The target is a glycosyltransferase 2-like domain-containing protein from unclassified Gemmatimonadota, and the sequence used here may be only one domain of it. Its site consists of a β-strand, flanking helices and nearby loops, against which lies an 85-residue minibinder.

Target sequence: MTPVRPALLPPGARGPRLGEAPTISVVVASYRDRHSLDACLDALIPQCRLGEAEVVVARAAAPGQLQELTRAYPTVRFVAAPCDATIPELRAAGMAEAEGDIVVLVEDHRIVPPGWLTVLAHASARAPR

Starting binder: MSLRGLDPEELLEPVGGILAIARNAIINMDFERKEIHVIARKEDVEEIRKFLESLKLPEGVKVKIYVAEEDPKLLEVYRSYPGER

Predicted complex (target, then binder):
Amino acid sequence: MTPVRPALLPPGARGPRLGEAPTISVVVASYRDRHSLDACLDALIPQCRLGEAEVVVARAAAPGQLQELTRAYPTVRFVAAPCDATIPELRAAGMAEAEGDIVVLVEDHRIVPPGWLTVLAHASARAPR
Amino acid sequence: MSLRGLDPEELLEPVGGILAIARNAIINMDFERKEIHVIARKEDVEEIRKFLESLKLPEGVKVKIYVAEEDPKLLEVYRSYPGER
């Protein structure tokens, strides 16, 4: 449980309430071209609500090189990783910044359909087995 | 989240190896329970299990493998997670 809500959340969209379904961080290791990332994010972002799911993108770049992406996708958290980061290192960098109860790894070429995260969350992340 | 006692860097080998065996596997992680959840096709599960048995996982970490074909909801999630195969 996160005891403090981040200051960058809109006032009316403050985070999850105690005792409710776990929050999700979708972590994307971004190493393909910008077009691939755009398609991936366009599919993910509409199904992420502030306070229930966040998207974290780790990309090999200097911090200033991610500024345009941050402006294009203001609800996404971008994490700059070293320029020589491997794909596993990008995943680790994204996971280290994730604030959700559950981390879901999504590759930066996947275009998941509407409702995908909800079905996944109900089917596996907290489901009894 | 490092505050939960799991270092993401310690998960690099198990996660990377699973995806090398089954590149369309869906991996999610519960840091509070120290669980790695893997949704994979029936044909990949045995190789994933053998790989994990050859590893020394970080203390307290468990991997739960879900065979996509055994749950209609998991199969739906798996089939709609396409990258080209």

The binder's first strand pairs with target V103 and L105. Its first helix faces target A92 and M95, and its third covers target W116 and L120. All structures and binding changes here are computational predictions, not experimental observations. Mutations are always in the binder, and the starting design is the initial running best.

Trial 1 changes R to P at position 23 and V to I at position 77, and the computed outcome is strongly negative for binding. Hydrogen bonds to target R110 disappear from both the backbone of position 23 and neighbouring N24. I77 still lies against target W116, V119 and L120, but loses a backbone hydrogen bond to W116. Proline's restricted backbone may distort the loop, although either mutation could contribute.

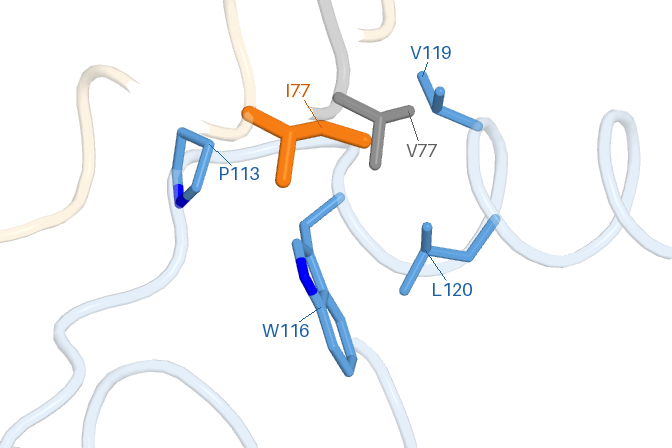
V to I at position 77 beside target P113, W116, V119 and L120, with the old side chain gray, the new one orange and target residues blue. Here and below, any dashes link polar atoms that lie close in one sampled model; some don't hold up in repeat predictions, and the text doesn't count them.

Trial 2 pairs N to M at position 28 with V to I at position 77, and predicted binding is about equivalent to that of the running best. M28 trades a hydrogen bond to target S124 for nonpolar contact reaching target L120. I77 additionally meets target P113, while the first helix loses some packing. Since isoleucine is tolerated here, proline becomes the likelier cause of the previous loss. The starting design stays.

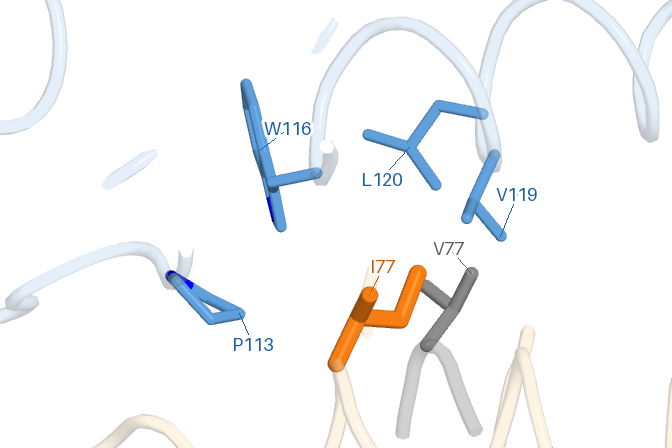
V to I at position 77 with target P113, W116, V119 and L120.

In trial 3, with R to W at position 23 and N to E at position 24, modelled binding deteriorates sharply. Both original residues hydrogen-bond to target R110. Glutamate might seem a natural partner for arginine, but the variant cannot be placed reliably on the target, so its contacts are unknown. This loop may depend more on its shape than on complementary charge.

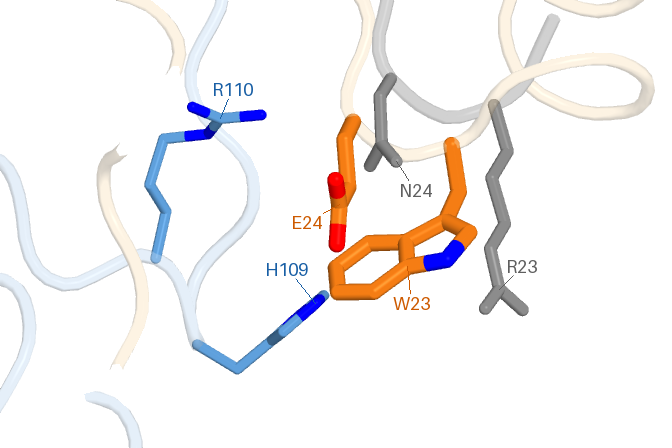
R to W at position 23 and N to E at position 24 near target H109 and R110.

In silico, trial 4, M to D at position 29 with S to F at position 80, should greatly lower affinity. M29 rests among target M95, V103 and L105, and S80 against target P113. No dependable binding arrangement emerges for the variant. Burying aspartate among nonpolar side chains is a plausible cause, because a charge is costly to strip of water.

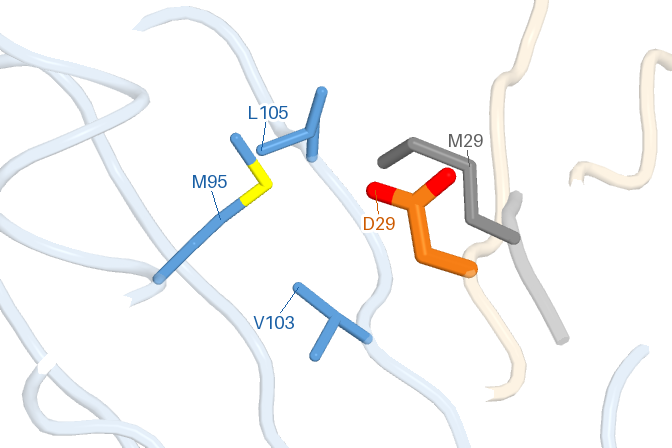
M to D at position 29 with target M95, V103 and L105.

Trial 5 changes P to D at position 8, E to M at 76, V to A at 77 and Y to L at 81, giving a much poorer predicted binder. Its placement is uncertain. E76 only grazes the target, but P8 covers target A92, M95 and A96, and both V77 and Y81 lie against target W116. Adding charge to one nonpolar patch while shrinking side chains at the other probably undermines both.

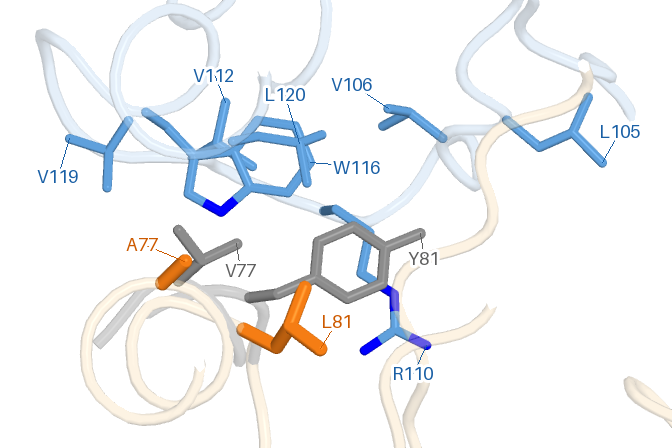
Y to L at position 81 and V to A at position 77, overlaid on the earlier pose, with target L105, V106, R110, V112, W116, V119 and L120.

Trial 6 makes D to E at position 30 and F to Y at position 31, and the computed effect on binding is strongly negative. D30 originally touches target I102, and F31 target V103. An extra methylene and an extra hydroxyl are modest additions, yet the model finds no convincing complex. The old contacts do not explain so large an effect.

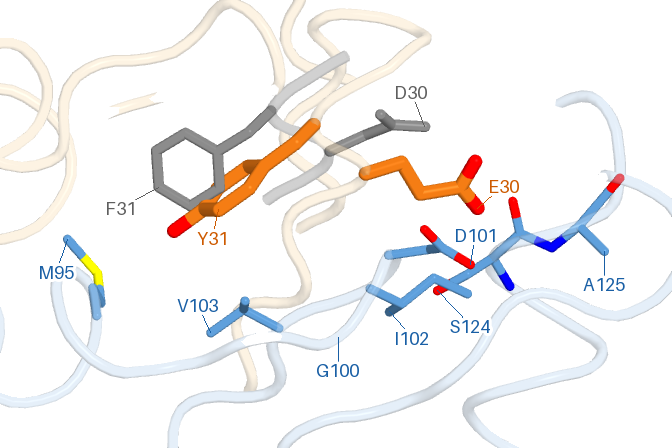
F to Y at position 31 and D to E at position 30 beside target M95 and the stretch from G100 to V103.

Trial 7 combines P to V at position 8, I to P at 26, N to D at 28 and Y to H at 66, and predicted binding is far weaker. Again the docking is unreliable. Y66 has no lasting target contact and P8 sits on a target helix, while I26 covers target W116 and L120 and N28 meets target I102 and V104. Proline may disrupt the binder's pairing strand, and aspartate brings charge to a largely nonpolar surface.

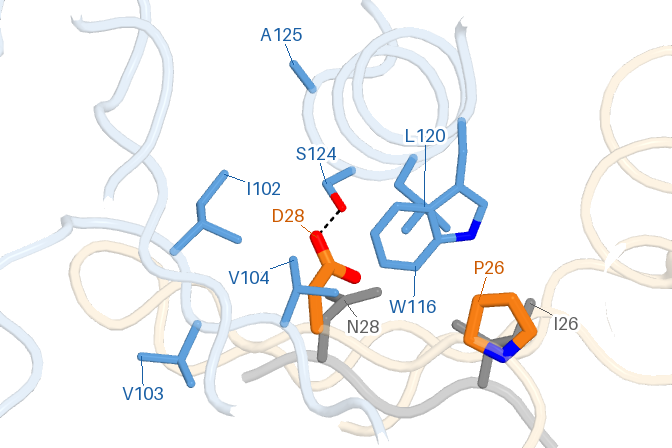
N to D at position 28 and I to P at position 26 with target I102, V104, W116, L120 and S124.

With M to F at position 29 and V to F at position 77, trial 8 sees modelled binding fall steeply. The binder shifts on the target. F29 keeps the backbone bond to target V103 but loses packing against it, and F77 loses target L120 and the backbone bond to target W116. A new salt bridge from D71 to target R126 does not compensate. The rigid rings may simply be too bulky.

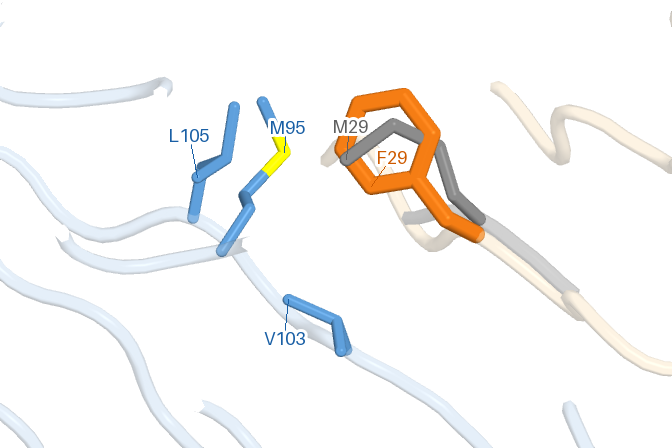
M to F at position 29 among target M95, V103 and L105.

In silico, trial 9, with R to Y at position 4, L to Y at 19, N to M at 28 and M to V at 29, should raise affinity. Y4 gives up a hydrogen bond to target G100 and only brushes target D101. Y19 leans against target R91, which leucine hardly reached, and M28 meets target V104, L120 and S124. V29 sheds methionine's packing but retains the backbone bond to target V103. Valine's preference for β-strands may help, though no single mutation can be credited. All four enter the running best.

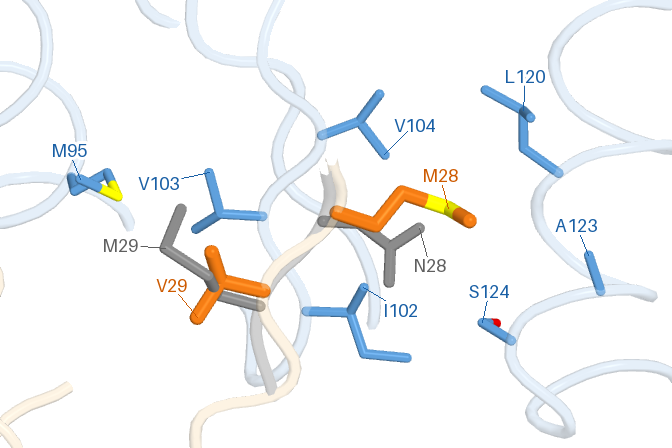
N to M at position 28 and M to V at position 29 with target M95, V103, V104, L120 and S124.

Trial 10 changes M to F at position 1, D to Y at 30, F to Y at 31 and S to W at 80, producing a poorer predicted binder than the new running best. F1 loses contact with target A98. Y30 reaches target S124 but forfeits the salt bridge that D30 now makes with target R126, and Y31 loses target M95. W80 adds contact with target V112, which apparently cannot offset these losses.

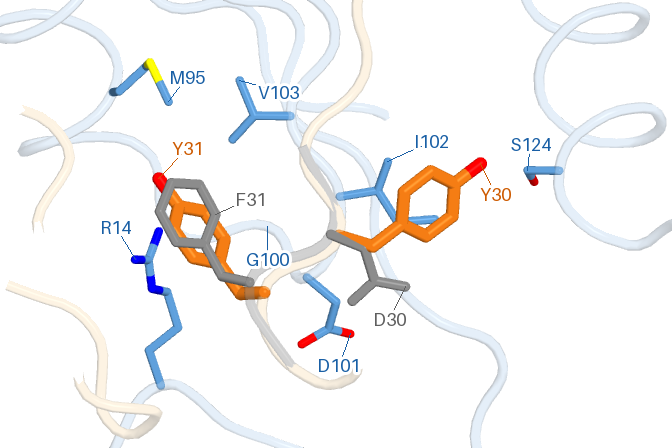
F to Y at position 31 and D to Y at position 30, with the old binder overlaid on the new pose, near target M95, D101, I102, V103 and S124.

For trial 11, V to I at position 29 with Y to F at position 81, the computed outcome is essentially flat. Isoleucine, β-branched like valine, preserves the backbone bond to target V103. F81 stays against target H109 but loses its contact and hydrogen bond with target R110, suggesting that the tyrosine hydroxyl is dispensable. Neither mutation is kept.

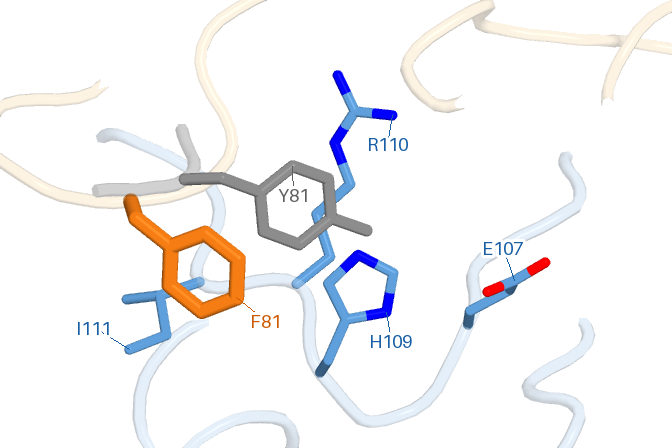
Y to F at position 81 beside target E107, H109, R110 and I111.

Trial 12 introduces Y to E at position 4 and L to V at position 12, and predicted binding is about the same. E4 loses tyrosine's faint contact with target D101. The shorter V12 draws back from target P88 and A92, while V15 gains contact with target R91. This face seems able to absorb a small loss of bulk, and the running best stands.

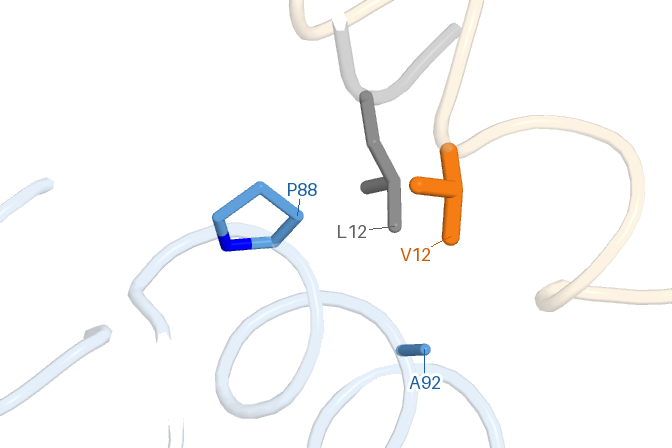
L to V at position 12 opposite target P88 and A92.

In trial 13, with E to N at position 9, Y to P at 19, V to L at 29 and H to Y at 37, modelled binding deteriorates greatly. Positions 9 and 37 keep their respective contacts with target A92 and S124. L29 actually gains packing with target M95, V103 and L105, so more contact need not mean a better design. P19 largely withdraws from target R91, and proline in a helix is a likely source of damage.

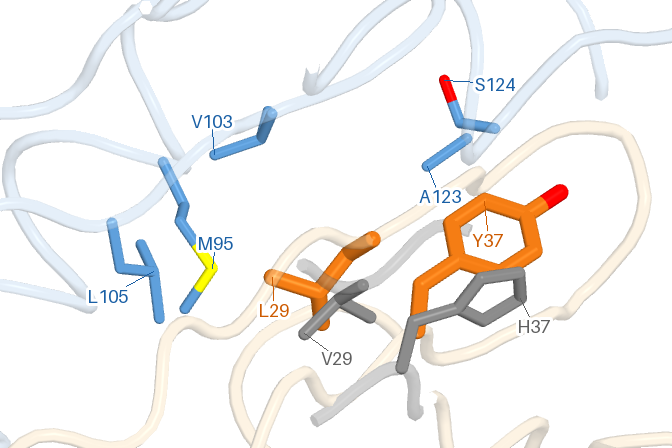
V to L at position 29 and H to Y at position 37 with target M95, V103, L105, A123 and S124.

In silico, trial 14, with E to L at position 32, R to K at 33, K to F at 73 and Y to M at 81, should leave affinity about unchanged. L32 escapes the like charge of target D101 and touches target P16, but sacrifices a salt bridge to target R126. K33 no longer crowds that arginine's charge, and F73 keeps contact with target V119. M81 lies against target R110 and P113 without tyrosine's hydrogen bond. Gains and losses may cancel, and nothing is carried forward.

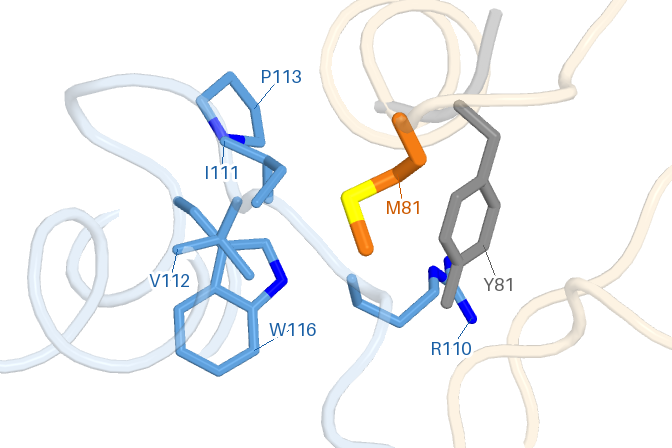
Y to M at position 81, with the old binder overlaid on the new pose, beside target R110, V112, P113 and W116.

Trial 15 changes V to I at position 15 and P to A at position 82, making a better predicted binder of the target. The longer I15 settles against target L105, which valine only skimmed. A82 makes slight contact with target R110, and neighbouring Y81 gains a backbone bond to that arginine and packing with target V112. Isoleucine may fill a gap while alanine relaxes the helix, but their contributions are not separated. Both join the running best.

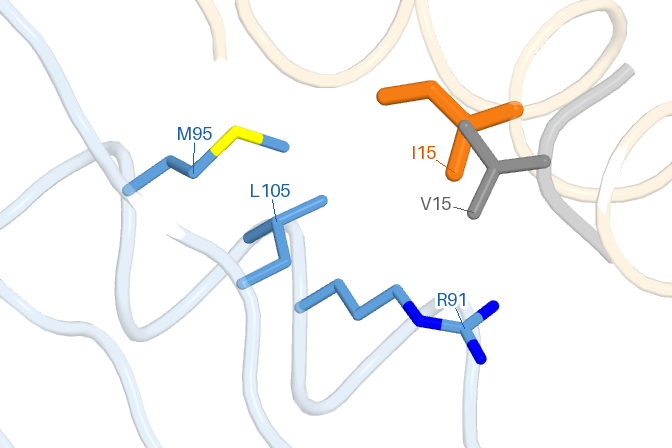
V to I at position 15 with target R91, M95 and L105.

Trial 16 combines Y to F at position 4, E to K at 9, Y to K at 19 and I to M at 27, and the computed result is roughly neutral for binding. F4 loses the hydrogen bond that Y4 now makes to target D101, and K9 remains peripheral. K19 exchanges packing on target R91 for a salt bridge to target E107, at the price of nearing the positive target R110. M27 preserves both backbone pairing and packing with target L105. The running best is retained.

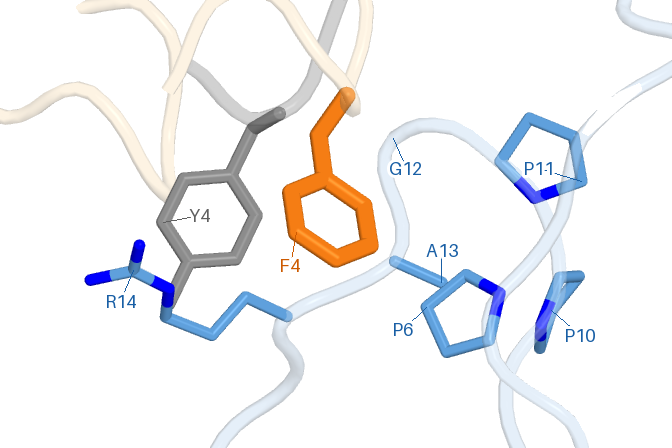
Y to F at position 4, with the old binder overlaid on the new pose, near target P6 and the stretch from P10 to R14.

Trial 17 makes L to F at position 12, I to Y at 27, V to R at 29 and H to K at 37, and predicted binding is far weaker. No trustworthy complex results. The original residues meet target P88 and A92, L105, V103 and S124, respectively. Arginine facing a nonpolar patch is a plausible liability, and the larger rings may add crowding.

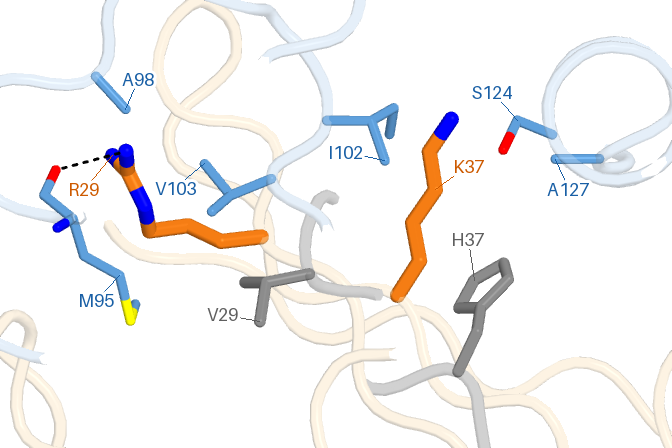
V to R at position 29 and H to K at position 37 with target M95, I102, V103 and S124.

The overall best is the design from trial 15, carrying Y4, I15, Y19, M28, V29 and A82. It is predicted to bind far better than the start, with a confidently modelled interface.

Final binder: MSLYGLDPEELLEPIGGIYAIARNAIIMVDFERKEIHVIARKEDVEEIRKFLESLKLPEGVKVKIYVAEEDPKLLEVYRSYAGER

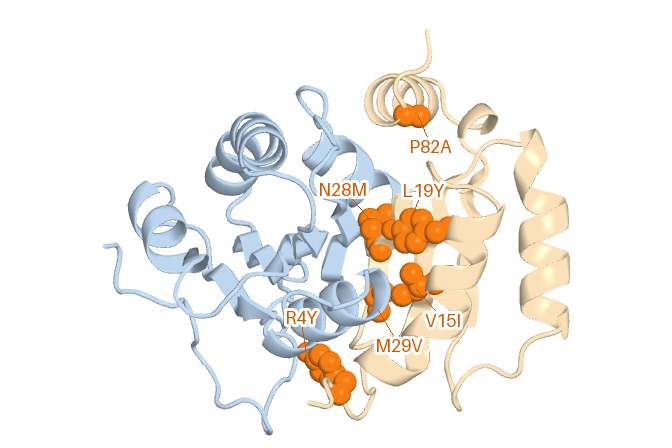
The final complex, with the target pale blue, the binder pale orange and side chains that differ from the start as orange spheres.

For this target, the predictions favor an intact binder strand whose positions 27 and 29 pair with target L105 and V103. Position 27 accepts isoleucine or methionine, and position 29 suits β-branched valine or isoleucine. Nonpolar side chains of moderate size surround this pairing: I15 against target L105, I26 and M28 against target L120, P8 and L12 along the helix bearing target A92, and V77 over target W116 and V119. Position 81 accepts tyrosine, phenylalanine or methionine.

At the rim, the predictions favor keeping R23 and N24 beside target R110, D30 near target R126, and F31 against target M95 and V103. Positions 4 and 19 allow more variety. The features to avoid are charge at position 29, proline at 19, 23 or 26, and aromatic rings at 27, 29 or 77, although each of these warnings is inferred from variants carrying other mutations as well.